Q: The target is a GatB/YqeY domain-containing protein, and its mostly helical site mixes arginines with patches of alanine, leucine and valine. How does a binder cover the greasy parts while satisfying the charges beside them?

Here is the target: MKQSHMRGQLFSELDEAIVASDLMQVRTLRKHLRAIANRGQTDTEKQTMATAETLLKAHARQQQEVAAARRAELQDERASQAAGRARKLLGRRKGGRMSPEVMRKLVDEAVNDASQAGARIDVQQQDQITAWKTRADSSRVRPKAARRTAASLRIAARAAG

And the starting minibinder, 89 residues long: MKKKKKKKSYEELYDEAISIIDEVLDEFEKADEKGEEVSAEELVKKILQKLKEQKSSGGLSKEDYKELWAELLKLLLAMISELFEEEEE

A model of the two together, with the target as the first chain:
Amino acid sequence: MKQSHMRGQLFSELDEAIVASDLMQVRTLRKHLRAIANRGQTDTEKQTMATAETLLKAHARQQQEVAAARRAELQDERASQAAGRARKLLGRRKGGRMSPEVMRKLVDEAVNDASQAGARIDVQQQDQITAWKTRADSSRVRPKAARRTAASLRIAARAAG
Amino acid sequence: MKKKKKKKSYEELYDEAISIIDEVLDEFEKADEKGEEVSAEELVKKILQKLKEQKSSGGLSKEDYKELWAELLKLLLAMISELFEEEEE
């Protein structure tokens, strides 16, 4: 049995799988070729193996990014549902909405409790807290320019909601 | 002999944060059905209290407690944003 014919056929199949983006076949053939042709590869064969590895790594990275984005979407949805329940329960009732002063106090308390527990407040959370404090301060002060700036920032932040 | 603490997955910690909020909302919904007054300030304070009680009750490692607080902070900030009184419009 001529090993060079089988090896050549498998590399041809790997090239075809790469072009077709058949990732399962790329993974299978790459694994098989590493087992039987790990010595004495030509420059062309090395380039094909490197291309396969790059493709598989890019796909794994893309899958990780998609999974992370999906997880973030689910978490945003769960947070929105909980907030929506709160809004429906408290909507038009006396004390069902927070004044700017109460909001600032509770945000400060929540942040302080998280910090005392050792939780890290990431850049996104810090930006969000800053935006809310700016929004609360703008509600107390009535200069037109300051209110427009704060409203523009909040509109941009909420447009994804 | 030291107590073993289970490592919790990210999903488990997030589910606990949601469960804390759901539990408080259930209590407030029952109070509302009975005609009792409910307020946004009291809702948020109760949630914070429940989280602190979770630390006191044990069962969470120090690292798990930090992770739970990070997730709960996200939820609280989102809820406060929905309950903030817009002065205009």

A: In principle, with nonpolar side chains that fit the patches and acidic ones that reach the arginines. All structures and outcomes here are computed, so they are plausible predictions that no measurement has checked.

Q: In the first trial, is K45->A/K52->T/L83->Y predicted to bind more strongly than the start, or more weakly?

A: Far more weakly. Originally, binder K45 touches target L106 near the like-charged K105, binder K52 forms a salt bridge with target D113, and binder L83 rests on target A86 and L90. The variant has no reliable pose, so a lost bridge or a crowded tyrosine are only possible causes. The start remains the current lead.

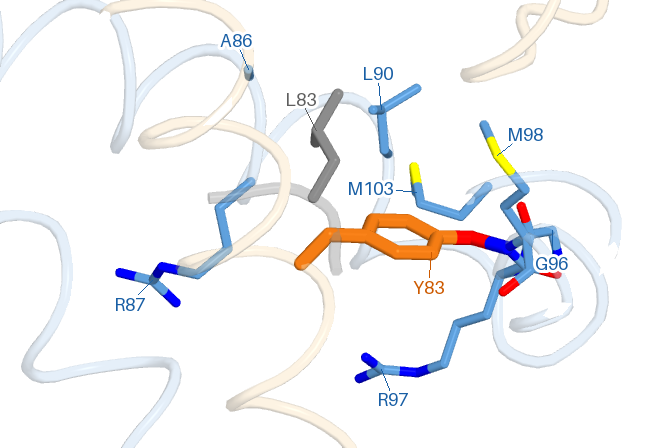
L83->Y, with the old side chain gray, the new one orange, and target residues including A86, L90 and M98 blue. Only one of the repeated predictions is pictured each time, with dashes for its possible hydrogen bonds; a bond that most other predictions lack is treated as absent in the text.

Q: Briefly, E29->S/L73->Q/L83->A and predicted binding?

A: Impairs it severely, so the edits are dropped. In the current lead, E29 pairs with target R85, L73 sits against target A110, V111, A114 and I121, and L83 covers target A86 and L90. No trustworthy pose emerges, and with three patches altered together, no single edit can be blamed.

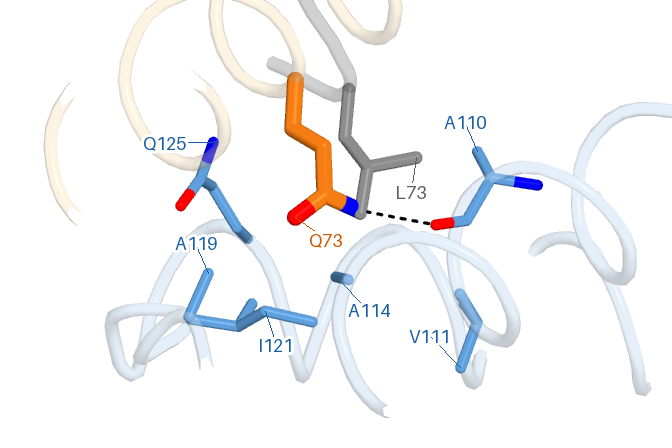
L73->Q beside target A110, V111, A114 and I121.

Q: Would A40->R/L83->W be expected to bind less well than the current lead?

A: No, about as well. Binder residue 40 trades a backbone hydrogen bond with target G95 for a bond to the backbone of target G96. Binder W83 keeps target A86 but exchanges L90 for M98. The area seems to accommodate larger side chains without net benefit, and neither is kept.

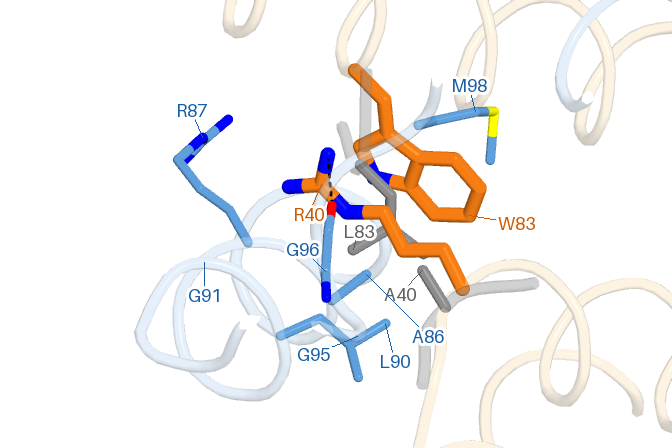
A40->R/L83->W near target A86, L90, G95, G96 and M98.

Q: Which better describes S81->L/E87->F in the predictions, a stronger binder or a weaker one?

A: A stronger binder, and it becomes the current lead. Binder S81 touches target W132, while leucine also reaches R135. Binder E87 has no steady partner, whereas phenylalanine lies against target L90, G91 and R97, with a backbone hydrogen bond to R97. Added nonpolar surface on the binder's third helix probably helps, though the two edits cannot be separated.

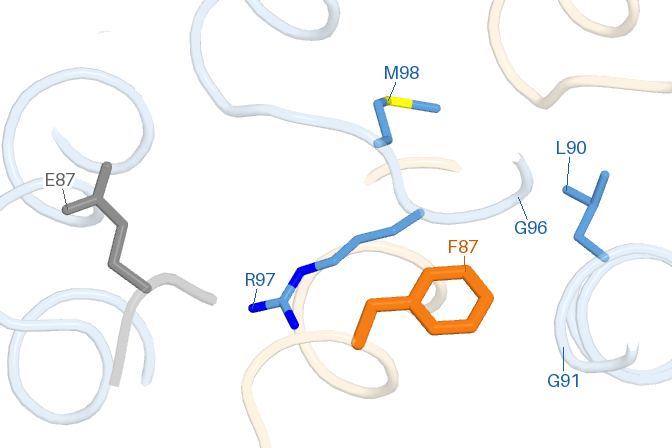
E87->F near target L90, G91 and R97, with the old binder laid onto the new pose.

Q: What does F28->V/K66->Y do to modelled binding?

A: Impairs it, so neither edit stays. Binder V28 meets target L89, which the phenylalanine only grazes. Binder residue 66 moves from target G118 and A119 to A119 and R120, hydrogen-bonding to the latter's backbone. Elsewhere contacts come and go, including binder F84 leaving target R135, but they do not clearly explain the decline.

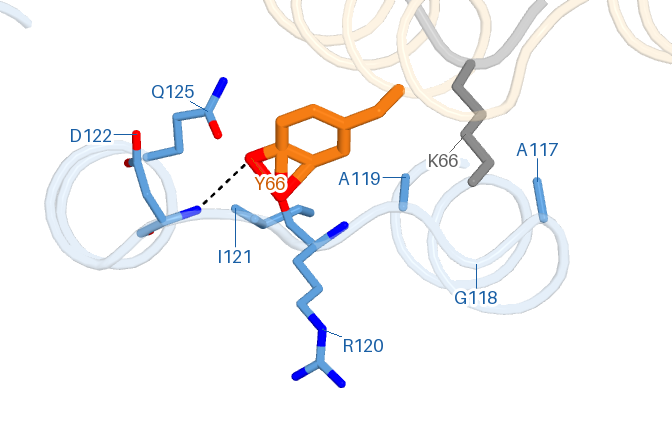
K66->Y beside target G118, A119 and R120.

Q: Would L75->N/F87->E be predicted to bind less well?

A: Yes, less well, and the current lead stands. Restoring glutamate at binder position 87 gives up target L90, G91 and R97. Binder N75 sits against target A79, which leucine only brushes, placing a polar amide by a methyl group. The result fits a useful role for the binder's F87, although the asparagine may also cost something.

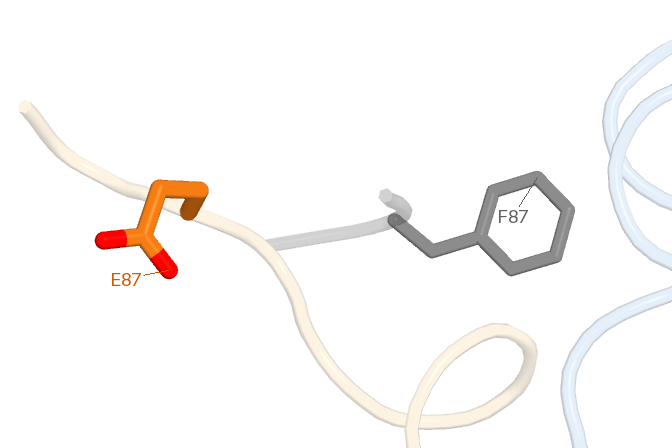
F87->E, with the old binder laid onto the new pose and no target residue close enough to draw.

Q: Is V38->L/E88->Y computed to be a stronger binder or a weaker one?

A: Neither; it comes out about equal and is not adopted. In a binder loop, V38 touches target L89 and R93, while leucine keeps only R93. Binder Y88 settles on target S99 and P100, whereas glutamate skims R97 and S139. Binder F87 loses its hydrogen bond to target R97, so gains and losses may cancel.

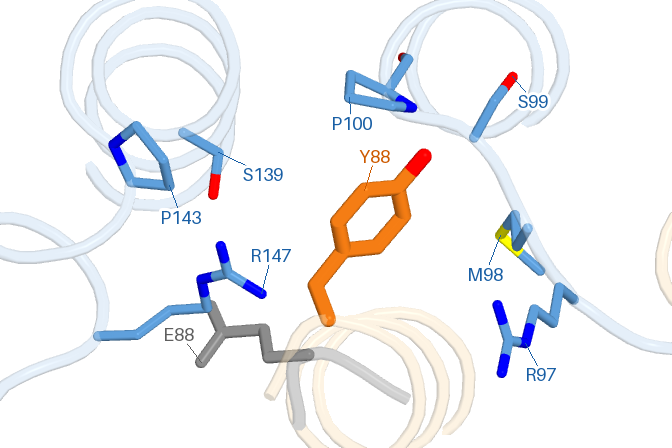
E88->Y near target R97, S99, P100 and S139.

Q: Briefly, Y14->H/I21->G/L76->G and expected binding?

A: Impairs it greatly, leaving no credible pose, and the edits are discarded. Beforehand, binder Y14 rests on target Q75, while binder I21 and L76 hardly reach target A82 and A110. Glycine favors flexibility, so placing it in two helices may undermine the binder's own fold.

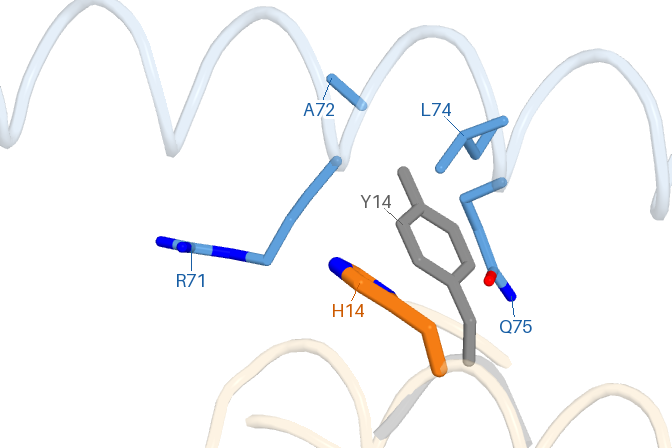
Y14->H beside target R71, A72, L74 and Q75.

Q: Would L25->F/L73->Q/E85->K bind less well, as modelled?

A: No, it would bind better, and it becomes the current lead. Binder F25 covers the same target A82, R85 and A86 as leucine, with a broader face. Binder residue 73 moves from target A110 to D113, A114 and A117, a partly polar setting that may suit glutamine. Binder residue 85 loses its salt bridge to target R135.

The pose also shifts, bringing binder A40 onto target L90 and binder A70 onto target A117 and A119, so the gain may reflect the overall fit. L73->Q also appears in the second trial's steep decline, showing how little a group's outcome says about one member.

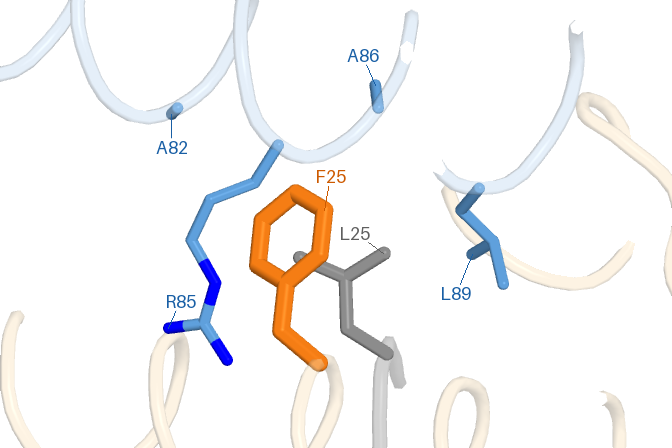
L25->F against target A82, R85, A86 and L89.

Q: Stronger or weaker: what is the prediction for Q73->N/F87->L/E88->T?

A: Much weaker, so the current lead holds. The shorter binder N73 no longer reaches target A117. Binder F87, now on target R87 and M98, becomes a leucine that only grazes target M103. Binder T88 forfeits the salt bridge that glutamate makes with target R135. All three side chains lose reach, which plausibly loosens the third helix's hold.

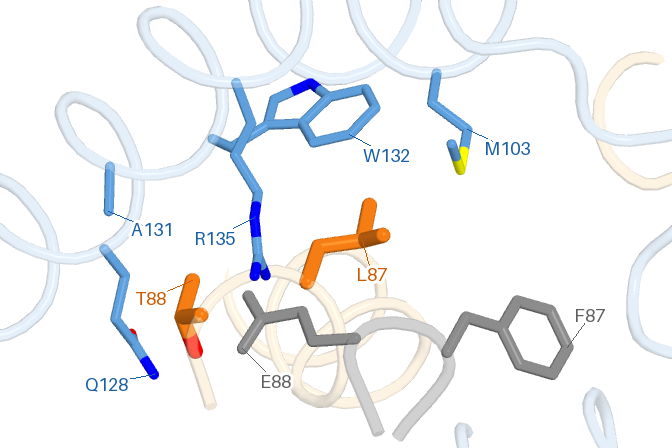
F87->L/E88->T near target M103, W132 and R135, with the old binder laid onto the new pose.

Q: How does S39->D/A40->P/A70->D affect computed binding?

A: It impairs it badly and is set aside. In the current lead, S39 is barely in reach of target L90, A40 fits against target L90 and M98, and A70 against target A117 and A119. The variant yields no dependable pose. Proline removes a backbone hydrogen-bond donor and aspartate brings charge to an alanine patch, but either explanation is conjecture.

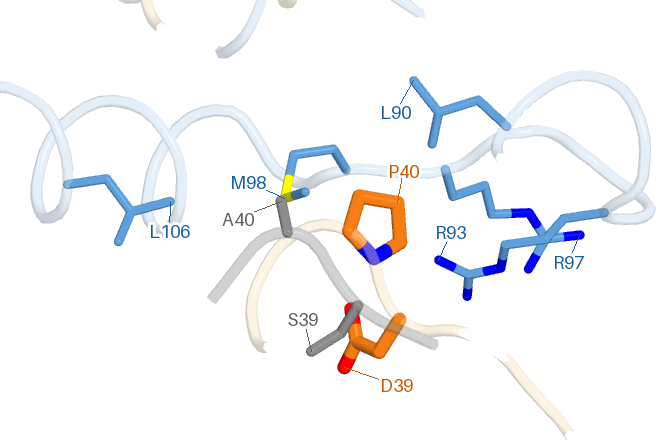
S39->D/A40->P near target L90, R93, R97 and M98.

Q: Would Y10->Q/V38->I be expected to bind less well?

A: Yes, far less well, and neither edit is retained. Binder Y10 lies against target R71, while glutamine finds no steady partner. Binder residue 38 touches target L89 either way. Salt bridges from binder E11 and D32 to target R71 and R92 also vanish. Aromatic rings sit well against arginine, so the tyrosine may steady the first helix, though it is not tested alone.

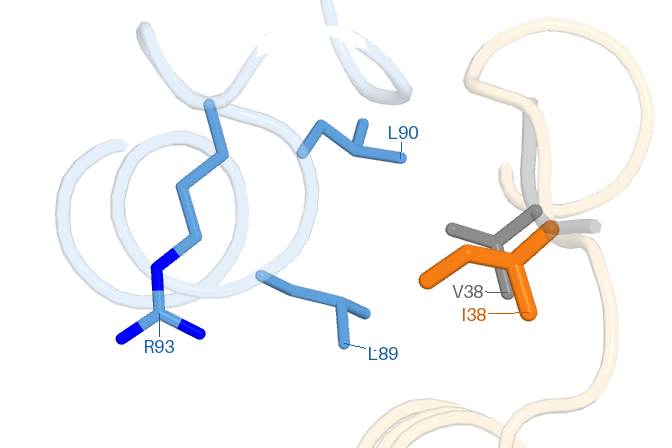
V38->I beside target L89, L90 and R93.

Q: Which better describes E37->M/V44->I/E86->I as modelled, stronger or weaker?

A: Weaker, so the current lead is unchanged. Binder residue 37 loses a faint contact with target R93, while binder I44 and I86 keep their predecessors' partners, target L106 and R87. Elsewhere, binder Y10 leaves target R71 and binder F87 leaves target R87. Removing two acids near arginines may reduce electrostatic attraction.

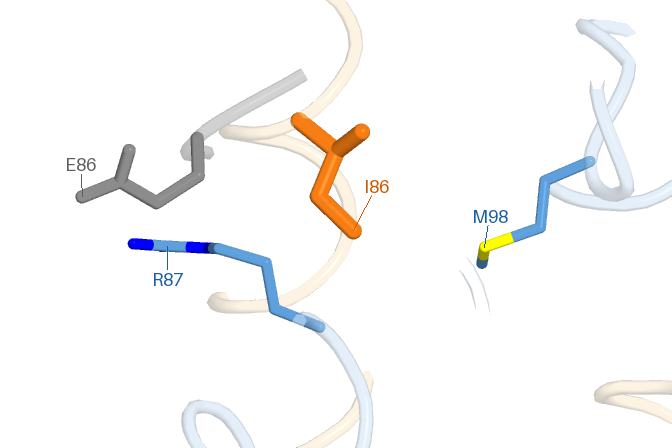
E86->I near target R87 and M98, with the old binder laid onto the new pose.

Q: Briefly, L48->K/W69->E and predicted binding?

A: No appreciable effect, and the edits are not carried forward. Binder K48 forms a salt bridge with target D113, which leucine scarcely meets, and binder E69 touches target A117 as tryptophan does. Binder E88 loses its bridge to target R135, perhaps offsetting the new one.

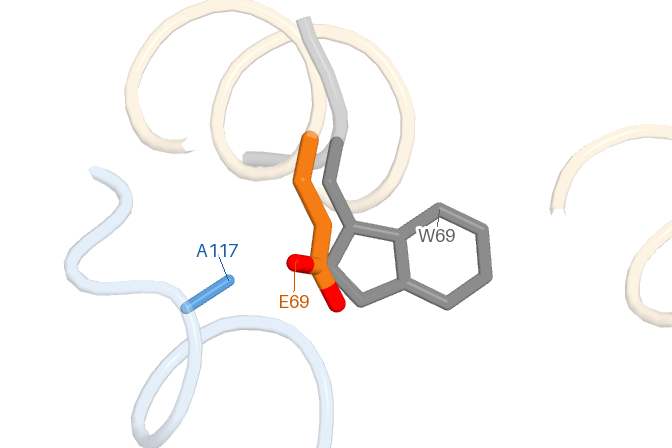
W69->E beside target A117.

Q: Would G35->Q/S39->Q/E41->W be predicted to bind less well?

A: Yes, much less well, so the current lead stays. Binder loop residues G35 and S39 only skim target R93 and L90, but binder E41 lies on target V102 and L106 and pairs with K105. Tryptophan cannot supply that charge, and replacing glycine may strain the loop. Without a reliable pose for the variant, the cause stays uncertain.

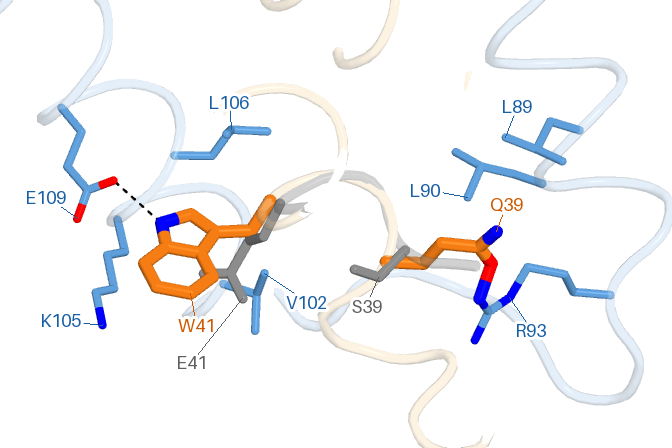
S39->Q/E41->W near target L90, V102, K105 and L106.

Q: Is E37->D/K74->G/F84->V expected to be a stronger binder or a weaker one?

A: A stronger one, making it the current lead. Binder D37 forms a salt bridge with target R97, where glutamate merely brushes R93. Binder G74 gives up lysine's contact with target Q125 and its hydrogen bond to the backbone of target R120. Binder V84 keeps target M103, V107 and W132 but releases M98 and L106.

Meanwhile binder L77, I80 and F87 gain target A114, A110 and G91, respectively. Smaller side chains may let the third helix seat better, or the new bridge may account for the gain.

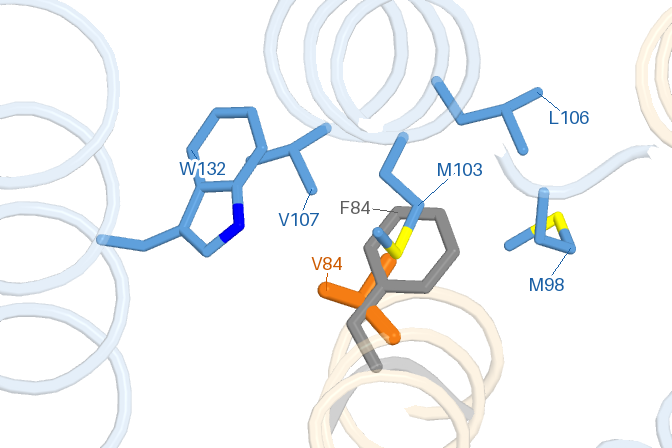
F84->V among target M98, M103, L106, V107 and W132.

Q: Which design is best overall?

A: That one, combining L25->F/E37->D/L73->Q/K74->G/S81->L/F84->V/E85->K/E87->F. It is predicted to bind far better than the start, with a confidently modelled interface.

Its sequence is: MKKKKKKKSYEELYDEAISIIDEVFDEFEKADEKGEDVSAEELVKKILQKLKEQKSSGGLSKEDYKELWAELQGLLLAMILELVKEFEE

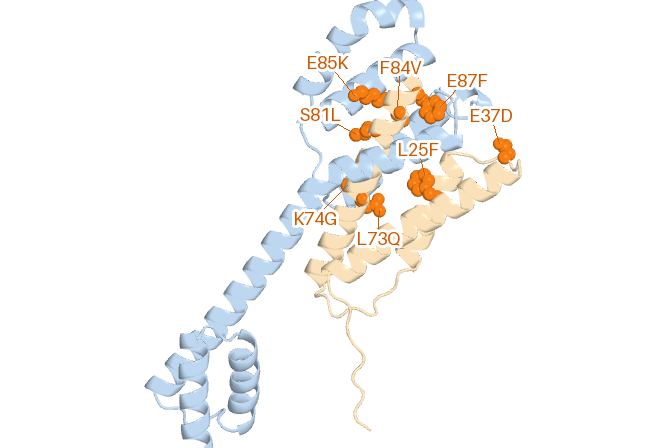
The final complex, target pale blue and binder pale orange, with side chains that differ from the start as orange spheres.

Q: So what does this target want from a binder?

A: The predictions favor a largely nonpolar face on the third helix: binder L77, I80, L81 and V84 against the target surface around V107, A110, I129 and W132, and binder L83 and an aromatic F87 by target R87 and M98. On the first helix, they favor rings at binder Y10 and F25, against target R71 and R85.

Around these, they favor acids facing positive charges: binder E11 and E71 at target R71; binder D22, D26 and E29 at target R85; and binder D37, E41, E86 and E88 at target R97, K105, R87 and R135, respectively.

They disfavor combinations that remove the binder's rings at 10 or 87, replace its acids at 41 or 86 with hydrophobic residues, put glycine at 21 and 76, or put proline at 40 and aspartate at 70. Extra bulk is not reliably helpful, since binder G74 and V84 belong to the best design. Every trial changes several residues, so each single-position preference remains an inference.